Binder variants against a Chromatiaceae DUF2384 domain-containing protein

The target is a DUF2384 domain-containing protein from Chromatiaceae.

Target sequence: MTAQPRLFSPKVLPMAPGAQPPGSQGDGVLEQLGLPAERAELVAEIRLGFPVVVVERLVNALQLPQHLLLRIARIAPATLARRRRTPDARLSPDESDRLYQIASTFRNAVALFEGDAAAAAGWLKEPAKALGGVAPIELLDTGAGAAEVSDLIGRLEHGVYA

Starting binder sequence: SDELMEELLELYLKFLRAFRRYQEMAARRRGRGEPDPEREKKAEELYRLMKSLFRAMKQFSDEELKEVIELAKIIIEMGKELAKED

Predicted starting complex, target first:
Amino acid sequence: MTAQPRLFSPKVLPMAPGAQPPGSQGDGVLEQLGLPAERAELVAEIRLGFPVVVVERLVNALQLPQHLLLRIARIAPATLARRRRTPDARLSPDESDRLYQIASTFRNAVALFEGDAAAAAGWLKEPAKALGGVAPIELLDTGAGAAEVSDLIGRLEHGVYA
Amino acid sequence: SDELMEELLELYLKFLRAFRRYQEMAARRRGRGEPDPEREKKAEELYRLMKSLFRAMKQFSDEELKEVIELAKIIIEMGKELAKED
Repeated sequence: MTAQPRLFSPKVLPMAPGAQPPGSQGDGVLEQLGLPAERAELVAEIRLGFPVVVVERLVNALQLPQHLLLRIARIAPATLARRRRTPDARLSPDESDRLYQIASTFRNAVALFEGDAAAAAGWLKEPAKALGGVAPIELLDTGAGAAEVSDLIGRLEHGVYA
Repeated sequence: SDELMEELLELYLKFLRAFRRYQEMAARRRGRGEPDPEREKKAEELYRLMKSLFRAMKQFSDEELKEVIELAKIIIEMGKELAKED
């Protein structure tokens, strides 16, 4: 049962109403990756470089072949392999920023699917007519492509409220 | 067709929002000591059915997609009725 009502949905409903600002970061995707949800802390983590383990966590969350994620994020496979053998190794800031672009798009897709991460990951991998027949995940290798996917998510969100 | 699959996607997203509202209501009911296991079971069955339809979307013919879309609309209305009975 990959589509159970998500823990994300119960966790998004604060147990102490009004005490938590859940709308600032929305969901648990960044937490699942081991990344801070607060913006200032996240920016600092990107500048420091994400722990290498974030790569495998994102591979698992998106259900992607690792080589595809590395291509989109422009992370050299040999460099990643060397870093994995080094304790406490980190990605570069540029690699981390590109991974964050992918992760934040995934977070937004998970929010669109109300916490159903499997459906969101599947949607990112399927060709979309609105994107000229290209899968959203394929556009995340550039900031312009990521913006196009973000705009599509916004349009889909507006459709469900109408 | 792409248009029919897009329509089903939008219905699925609409259903998911309604299901979340239901989960919020069910949690409040449990917090008041007033759980409704039968309603929760029905909501879970609707969720599983809608999810199955969405996951199988690409396997349907256009004629089947039209029927699935009408079924999805019915499932959405059933879900709204479950959320109203507070």

All structures and binding outcomes described here are computed, and none is measured.

1. If the change of Glu24 to Lys is engineered into this binder, the target is predicted to find it a far looser partner. Binder Glu24, in helix 1, has no steady target contact, so no lost interaction explains why this charge reversal leaves the mutant without a reliable placement. The starting design remains the reference, the best design so far and the basis of the next mutant.

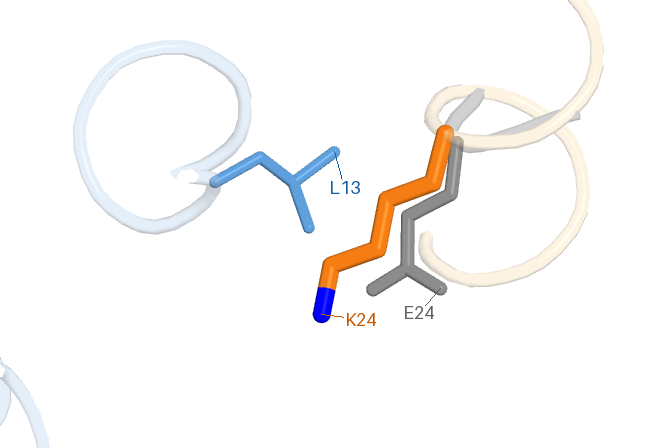
Glu24 to Lys near target Leu13, with the old side chain gray, the new one orange and the target blue. Throughout, dashed lines are the polar contacts of just the one model drawn; only those that persist from model to model count as bonds in the text.

2. With Tyr47 to Val and Lys51 to Tyr, both in helix 2, the binder is expected to bind the target less avidly. Tyr47 has no lasting partner, whereas Lys51 forms a salt bridge with target Asp116 that a neutral tyrosine cannot keep. That loss is a plausible cause, but the changes come together and the mutant's position on the target is uncertain. Neither is kept.

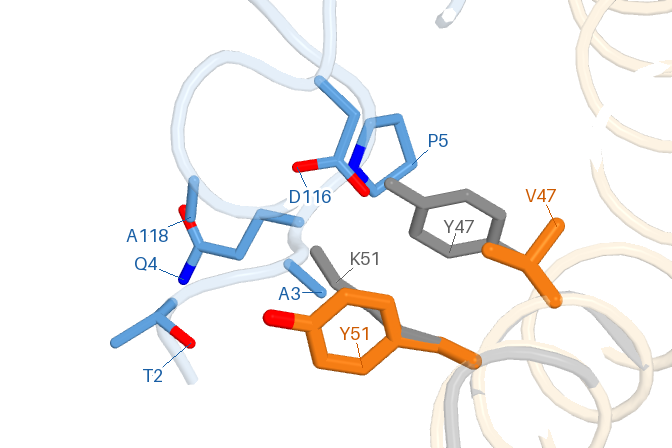
Lys51 to Tyr and Tyr47 to Val, with target residues including Pro5, Asp116 and Ala118.

3. Once Arg17 to Glu and Glu44 to Pro are introduced, the design becomes a far weaker binder in the prediction. Binder Arg17, in helix 1, forms a salt bridge with target Glu114 and both hydrogen-bonds to and rests against target Tyr161. Glutamate would set like charges together. Binder Glu44 makes no steady contact, but proline could disrupt helix 2. Either might explain why no dependable complex emerges, and the reference stands.

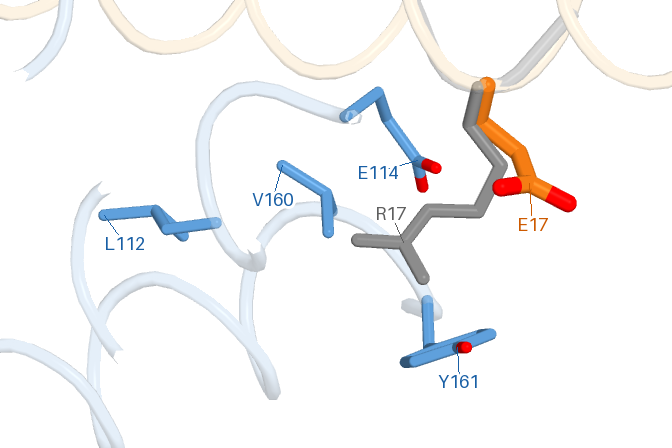
Arg17 to Glu, with target Leu112, Glu114, Val160 and Tyr161.

4. Glu24 to Phe and Arg55 to Glu: predicted binding improves over the reference. Previously without a steady partner, binder position 24 now lays an aromatic ring against target Gln20 and Pro21, while position 55 in helix 2 gives up a faint contact with target Ala118. The binder shifts, bringing its Arg20 against target Gln25 and Glu114. Aromatic rings pack well on proline, which may contribute, although neither change is tested alone. This mutant becomes the reference.

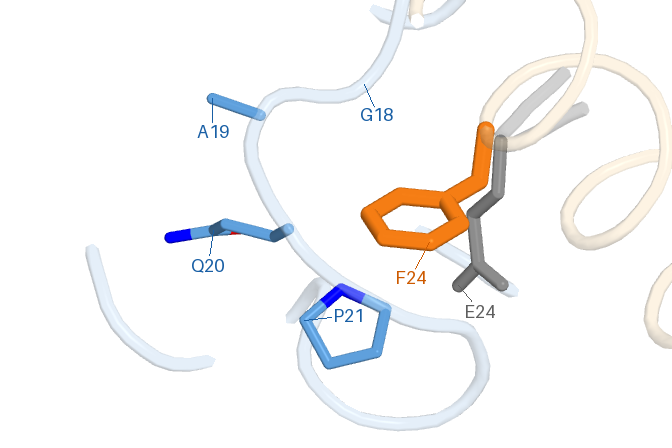
Glu24 to Phe, with target Gly18, Ala19, Gln20 and Pro21.

5. If Arg17 to Gln is built into the binder, the target is expected to find it a looser partner. In the reference, Arg17 lies along target Glu114 and pairs with its charge. The shorter, neutral glutamine only grazes that residue, and the binder moves. This single change suggests that reach and positive charge matter here, so arginine stays.

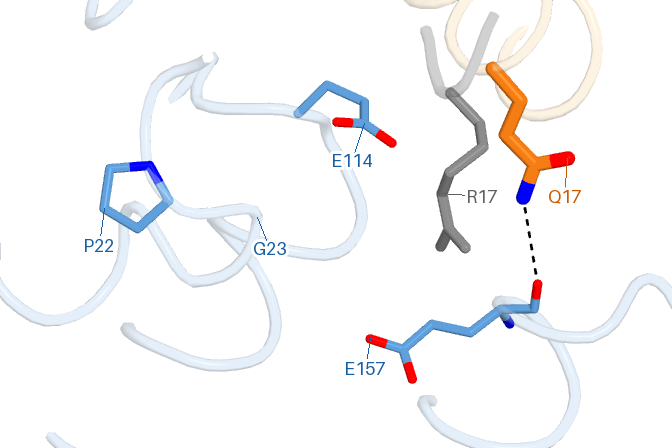
Arg17 to Gln, with target Pro22, Gly23, Glu114 and Glu157.

6. With Tyr47 to Ala, the binder is predicted to bind the target much as before. The tyrosine only brushes target Pro10 and Asp116, and alanine makes no steady contact, so the ring appears dispensable. As the binder resettles, its Phe24 gains target Pro22, its Arg20 trades target Gln25 for Pro17, and its Tyr12 and Phe54 leave target Phe113. These gains and losses may offset each other. The reference is unchanged.

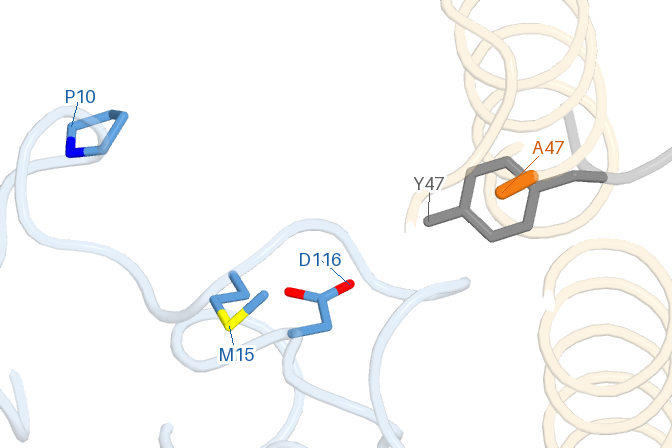
Tyr47 to Ala, with target Pro10, Met15 and Asp116.

7. Once Ser52 to Arg is introduced, the design is modelled as a weaker binder. Neither side chain at this helix 2 position steadily engages the target. The binder nevertheless shifts, separating its Arg20 from target Gln25 and its Phe54 from target Phe113. The previous mutant loses those contacts too without a net cost, so they do not fully explain the result. Serine stays.

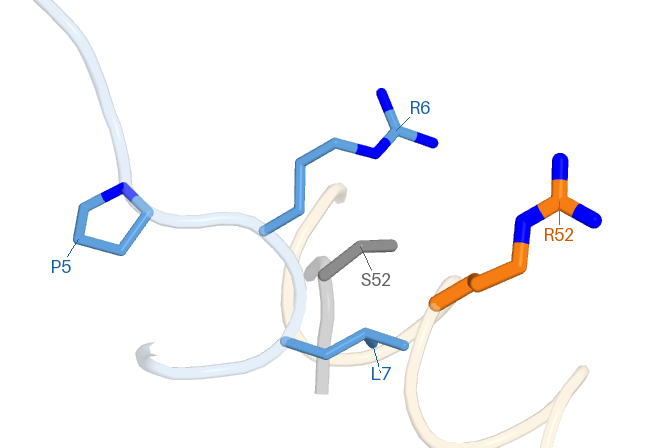
Ser52 to Arg, with target Pro5, Arg6 and Leu7.

8. Phe19 to Met and Lys51 to Tyr: computed binding deteriorates sharply versus the reference. Binder Phe19, in helix 1, has no regular target contact, while replacing Lys51 again removes the salt bridge to target Asp116. The mutant cannot be placed with confidence. Two losses sharing Lys51 to Tyr point toward that charge pair, although neither isolates it. Both changes are dropped.

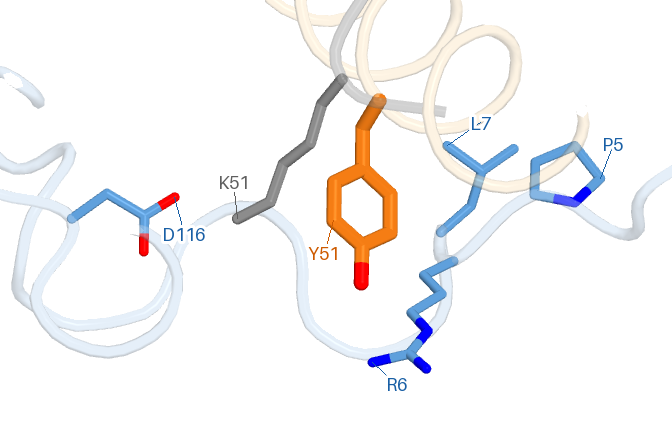
Lys51 to Tyr, with target Pro5, Arg6, Leu7 and Asp116.

9. If Leu13 to Trp is engineered into the binder, the target is predicted to hold it far more loosely. Binder Leu13, in helix 1, nestles against target Leu112, Phe113 and Leu156. Tryptophan is also hydrophobic but probably too bulky for this patch, and the mutant has no convincing bound arrangement. Leucine is retained.

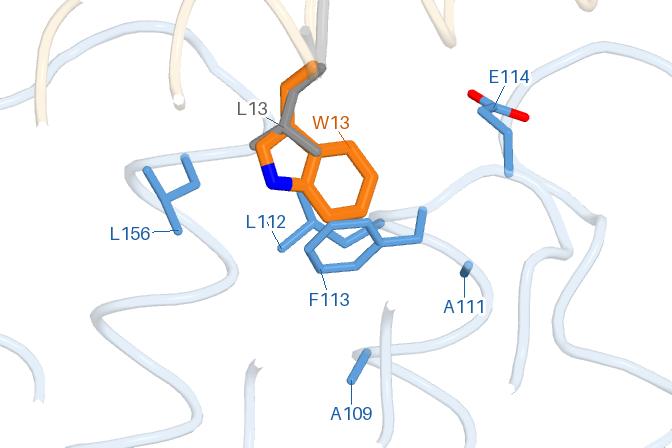
Binder Leu13 to Trp, with target residues including Leu112, Phe113 and Leu156.

10. With Glu10 to Asn and Arg17 to Asp, the binder is expected to bind far less avidly. Binder Glu10, in helix 1, only skims target Leu156. Aspartate at 17 would turn the salt bridge with target Glu114 into a meeting of negative charges. That is the likelier cause, given the other replacements of Arg17, but the complex is too uncertain to show it and Asn10 may contribute. The reference stands.

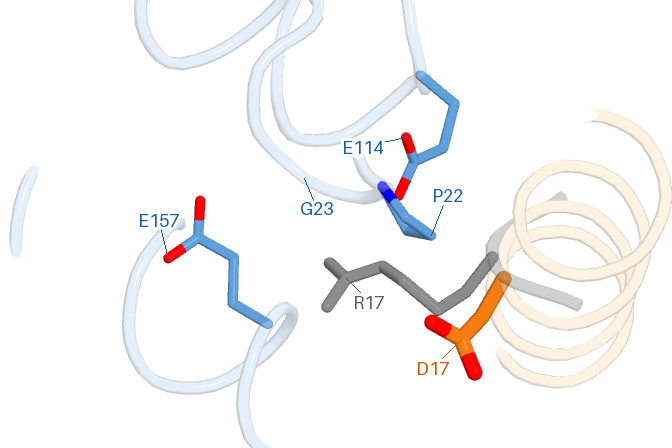
Arg17 to Asp, with target Pro22, Gly23, Glu114 and Glu157.

11. Once Leu16 to Val is introduced, the design becomes a much weaker binder by computation. Leu16 extends from helix 1 onto target Phe113 and Glu114. Valine is shorter and, branching next to the backbone, less suited to a helix. Either property could explain why the mutant finds no well-defined seat, and the change is discarded.

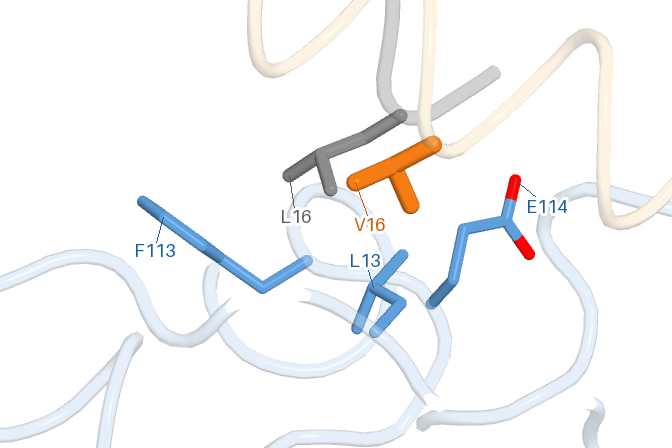
Leu16 to Val, with target Leu13, Phe113 and Glu114.

12. Asp2 to Leu: modelled binding improves over the reference. At the start of helix 1, aspartate scarcely reaches target Lys129, whereas leucine packs against both that residue and target Pro127. The proline ring and the lysine's hydrocarbon stem plausibly suit a nonpolar neighbor. The binder adjusts, losing the salt bridge from its Glu3 to target Lys129 and gaining one from its Arg20 to target Glu114. This mutant becomes the reference.

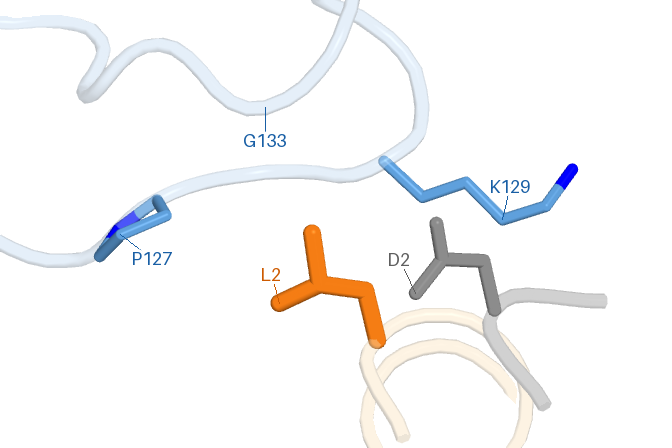
Asp2 to Leu, with target Pro127, Lys129 and Gly133.

13. If Leu9 to His and Tyr47 to Ile are built in, the target is expected to find the binder a far looser partner. Binder Leu9, in helix 1, sits against target Phe113 and Trp123, while Tyr47 now lightly touches target Pro14 and Met15. No trustworthy complex emerges. Since position 47 tolerates alanine, polar histidine on the aromatic patch is the likelier cause, though it is not tested alone. Neither change is kept.

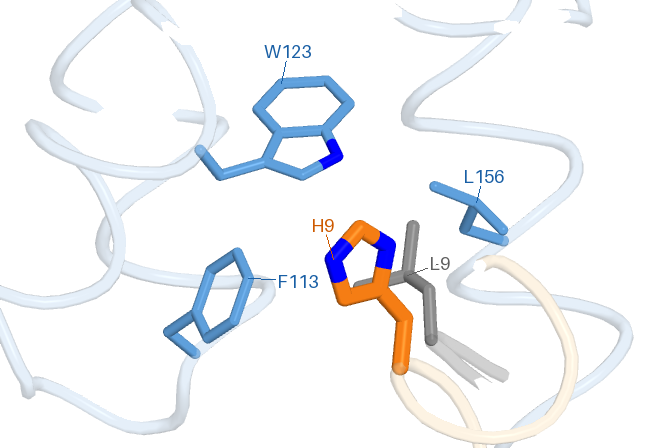
Leu9 to His, with target Phe113, Trp123 and Leu156.

14. With Tyr12 to Ala, the binder is predicted to bind much less avidly. This helix 1 tyrosine leans on target Phe113, which alanine does not reach. The binder also moves, losing the salt bridge from its Arg20 to target Glu114 and the contact of its Phe54 with target Phe113. The ring may therefore help seat the wider interface, beyond its own contact. The reference keeps Tyr12.

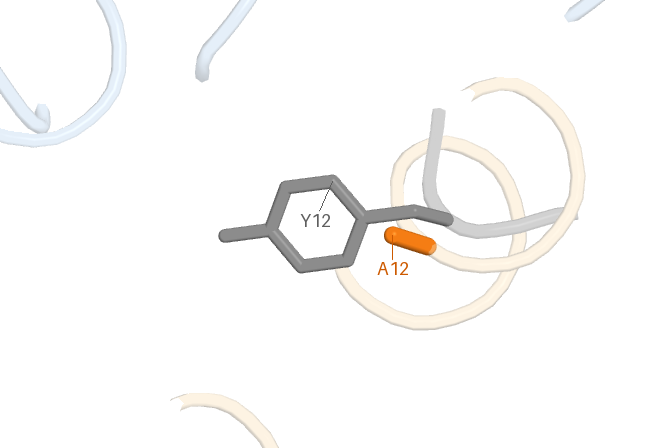
Tyr12 to Ala, with no target residue close enough to be drawn.

15. Once Phe54 to Tyr is introduced, the design is modelled as a tighter binder. Both rings reach from helix 2 to target Phe113, and the added hydroxyl has no evident partner of its own. The benefit may be indirect, since the binder shifts and its Glu6 gains a hydrogen bond to the backbone of target Ala130. This mutant becomes the reference.

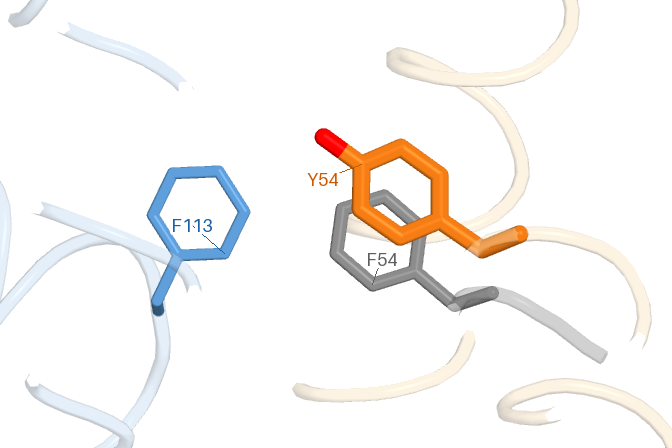
Phe54 to Tyr, with target Phe113.

16. Ala18 to Ile and Phe19 to Asn: predicted binding improves over the reference. Neither new helix 1 side chain steadily contacts the target, and the packing that Phe19 makes with target Leu13 in the reference disappears. The gains lie elsewhere: binder Leu13 reaches target Val160, binder Arg17 hydrogen-bonds to the backbone of target Leu112, and binder Arg20 hydrogen-bonds to target Tyr161. The effect seems indirect and cannot be assigned to either change. Both are kept.

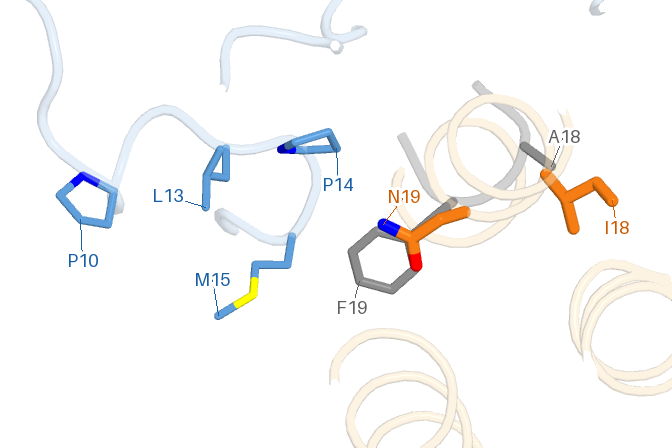
Phe19 to Asn and Ala18 to Ile, with target Pro10, Leu13, Pro14 and Met15.

Mutant 16 is the best design overall, with a confidently modelled interface and predicted binding far better than the start's. It carries Asp2 to Leu, Ala18 to Ile, Phe19 to Asn, Glu24 to Phe, Phe54 to Tyr and Arg55 to Glu.

Final binder sequence: SLELMEELLELYLKFLRINRRYQFMAARRRGRGEPDPEREKKAEELYRLMKSLYEAMKQFSDEELKEVIELAKIIIEMGKELAKED

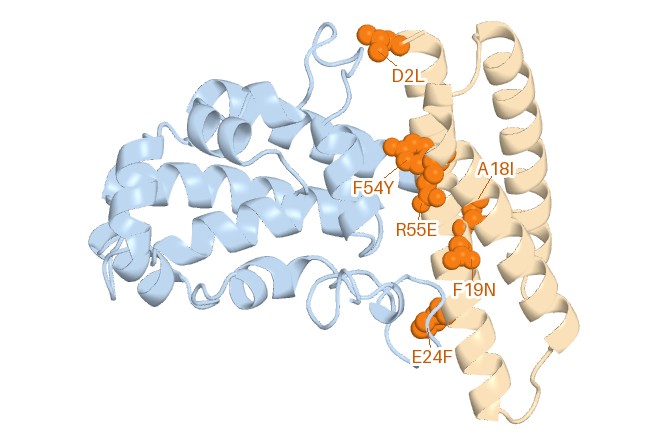
The whole final complex, with the target pale blue, the binder pale orange and the side chains that differ from the start as orange spheres.

The predictions favor a closely fitted hydrophobic face around target Phe113, with leucines at binder positions 9, 13 and 16 and tyrosines at 12 and 54. Size appears to matter as much as hydrophobicity. Beside this face they favor positive side chains for the target's acids. Binder Arg17 pairs with target Glu114 and Glu157, binder Arg20 with target Glu114, binder Lys51 with target Asp116, and binder Lys58 with target Glu126. Of these four binder residues, only Arg17 is tested alone.

At the edge, the predictions favor leucine at binder position 2, against target Pro127 and Lys129. The case for binder Phe24 and Glu55 is less clear: they arrive together, the ring is not among the final contacts, and Glu55 ends up near the like charge of target Asp116.

The predictions disfavor added bulk at binder position 13, smaller side chains at 12 and 16, and neutral or acidic residues at 17. Paired changes also caution against histidine at 9 and tyrosine at 51. Positive charge seems useful where it has an acidic partner, since lysine at 24 and arginine at 52, added at positions with no such contact, both weaken predicted binding.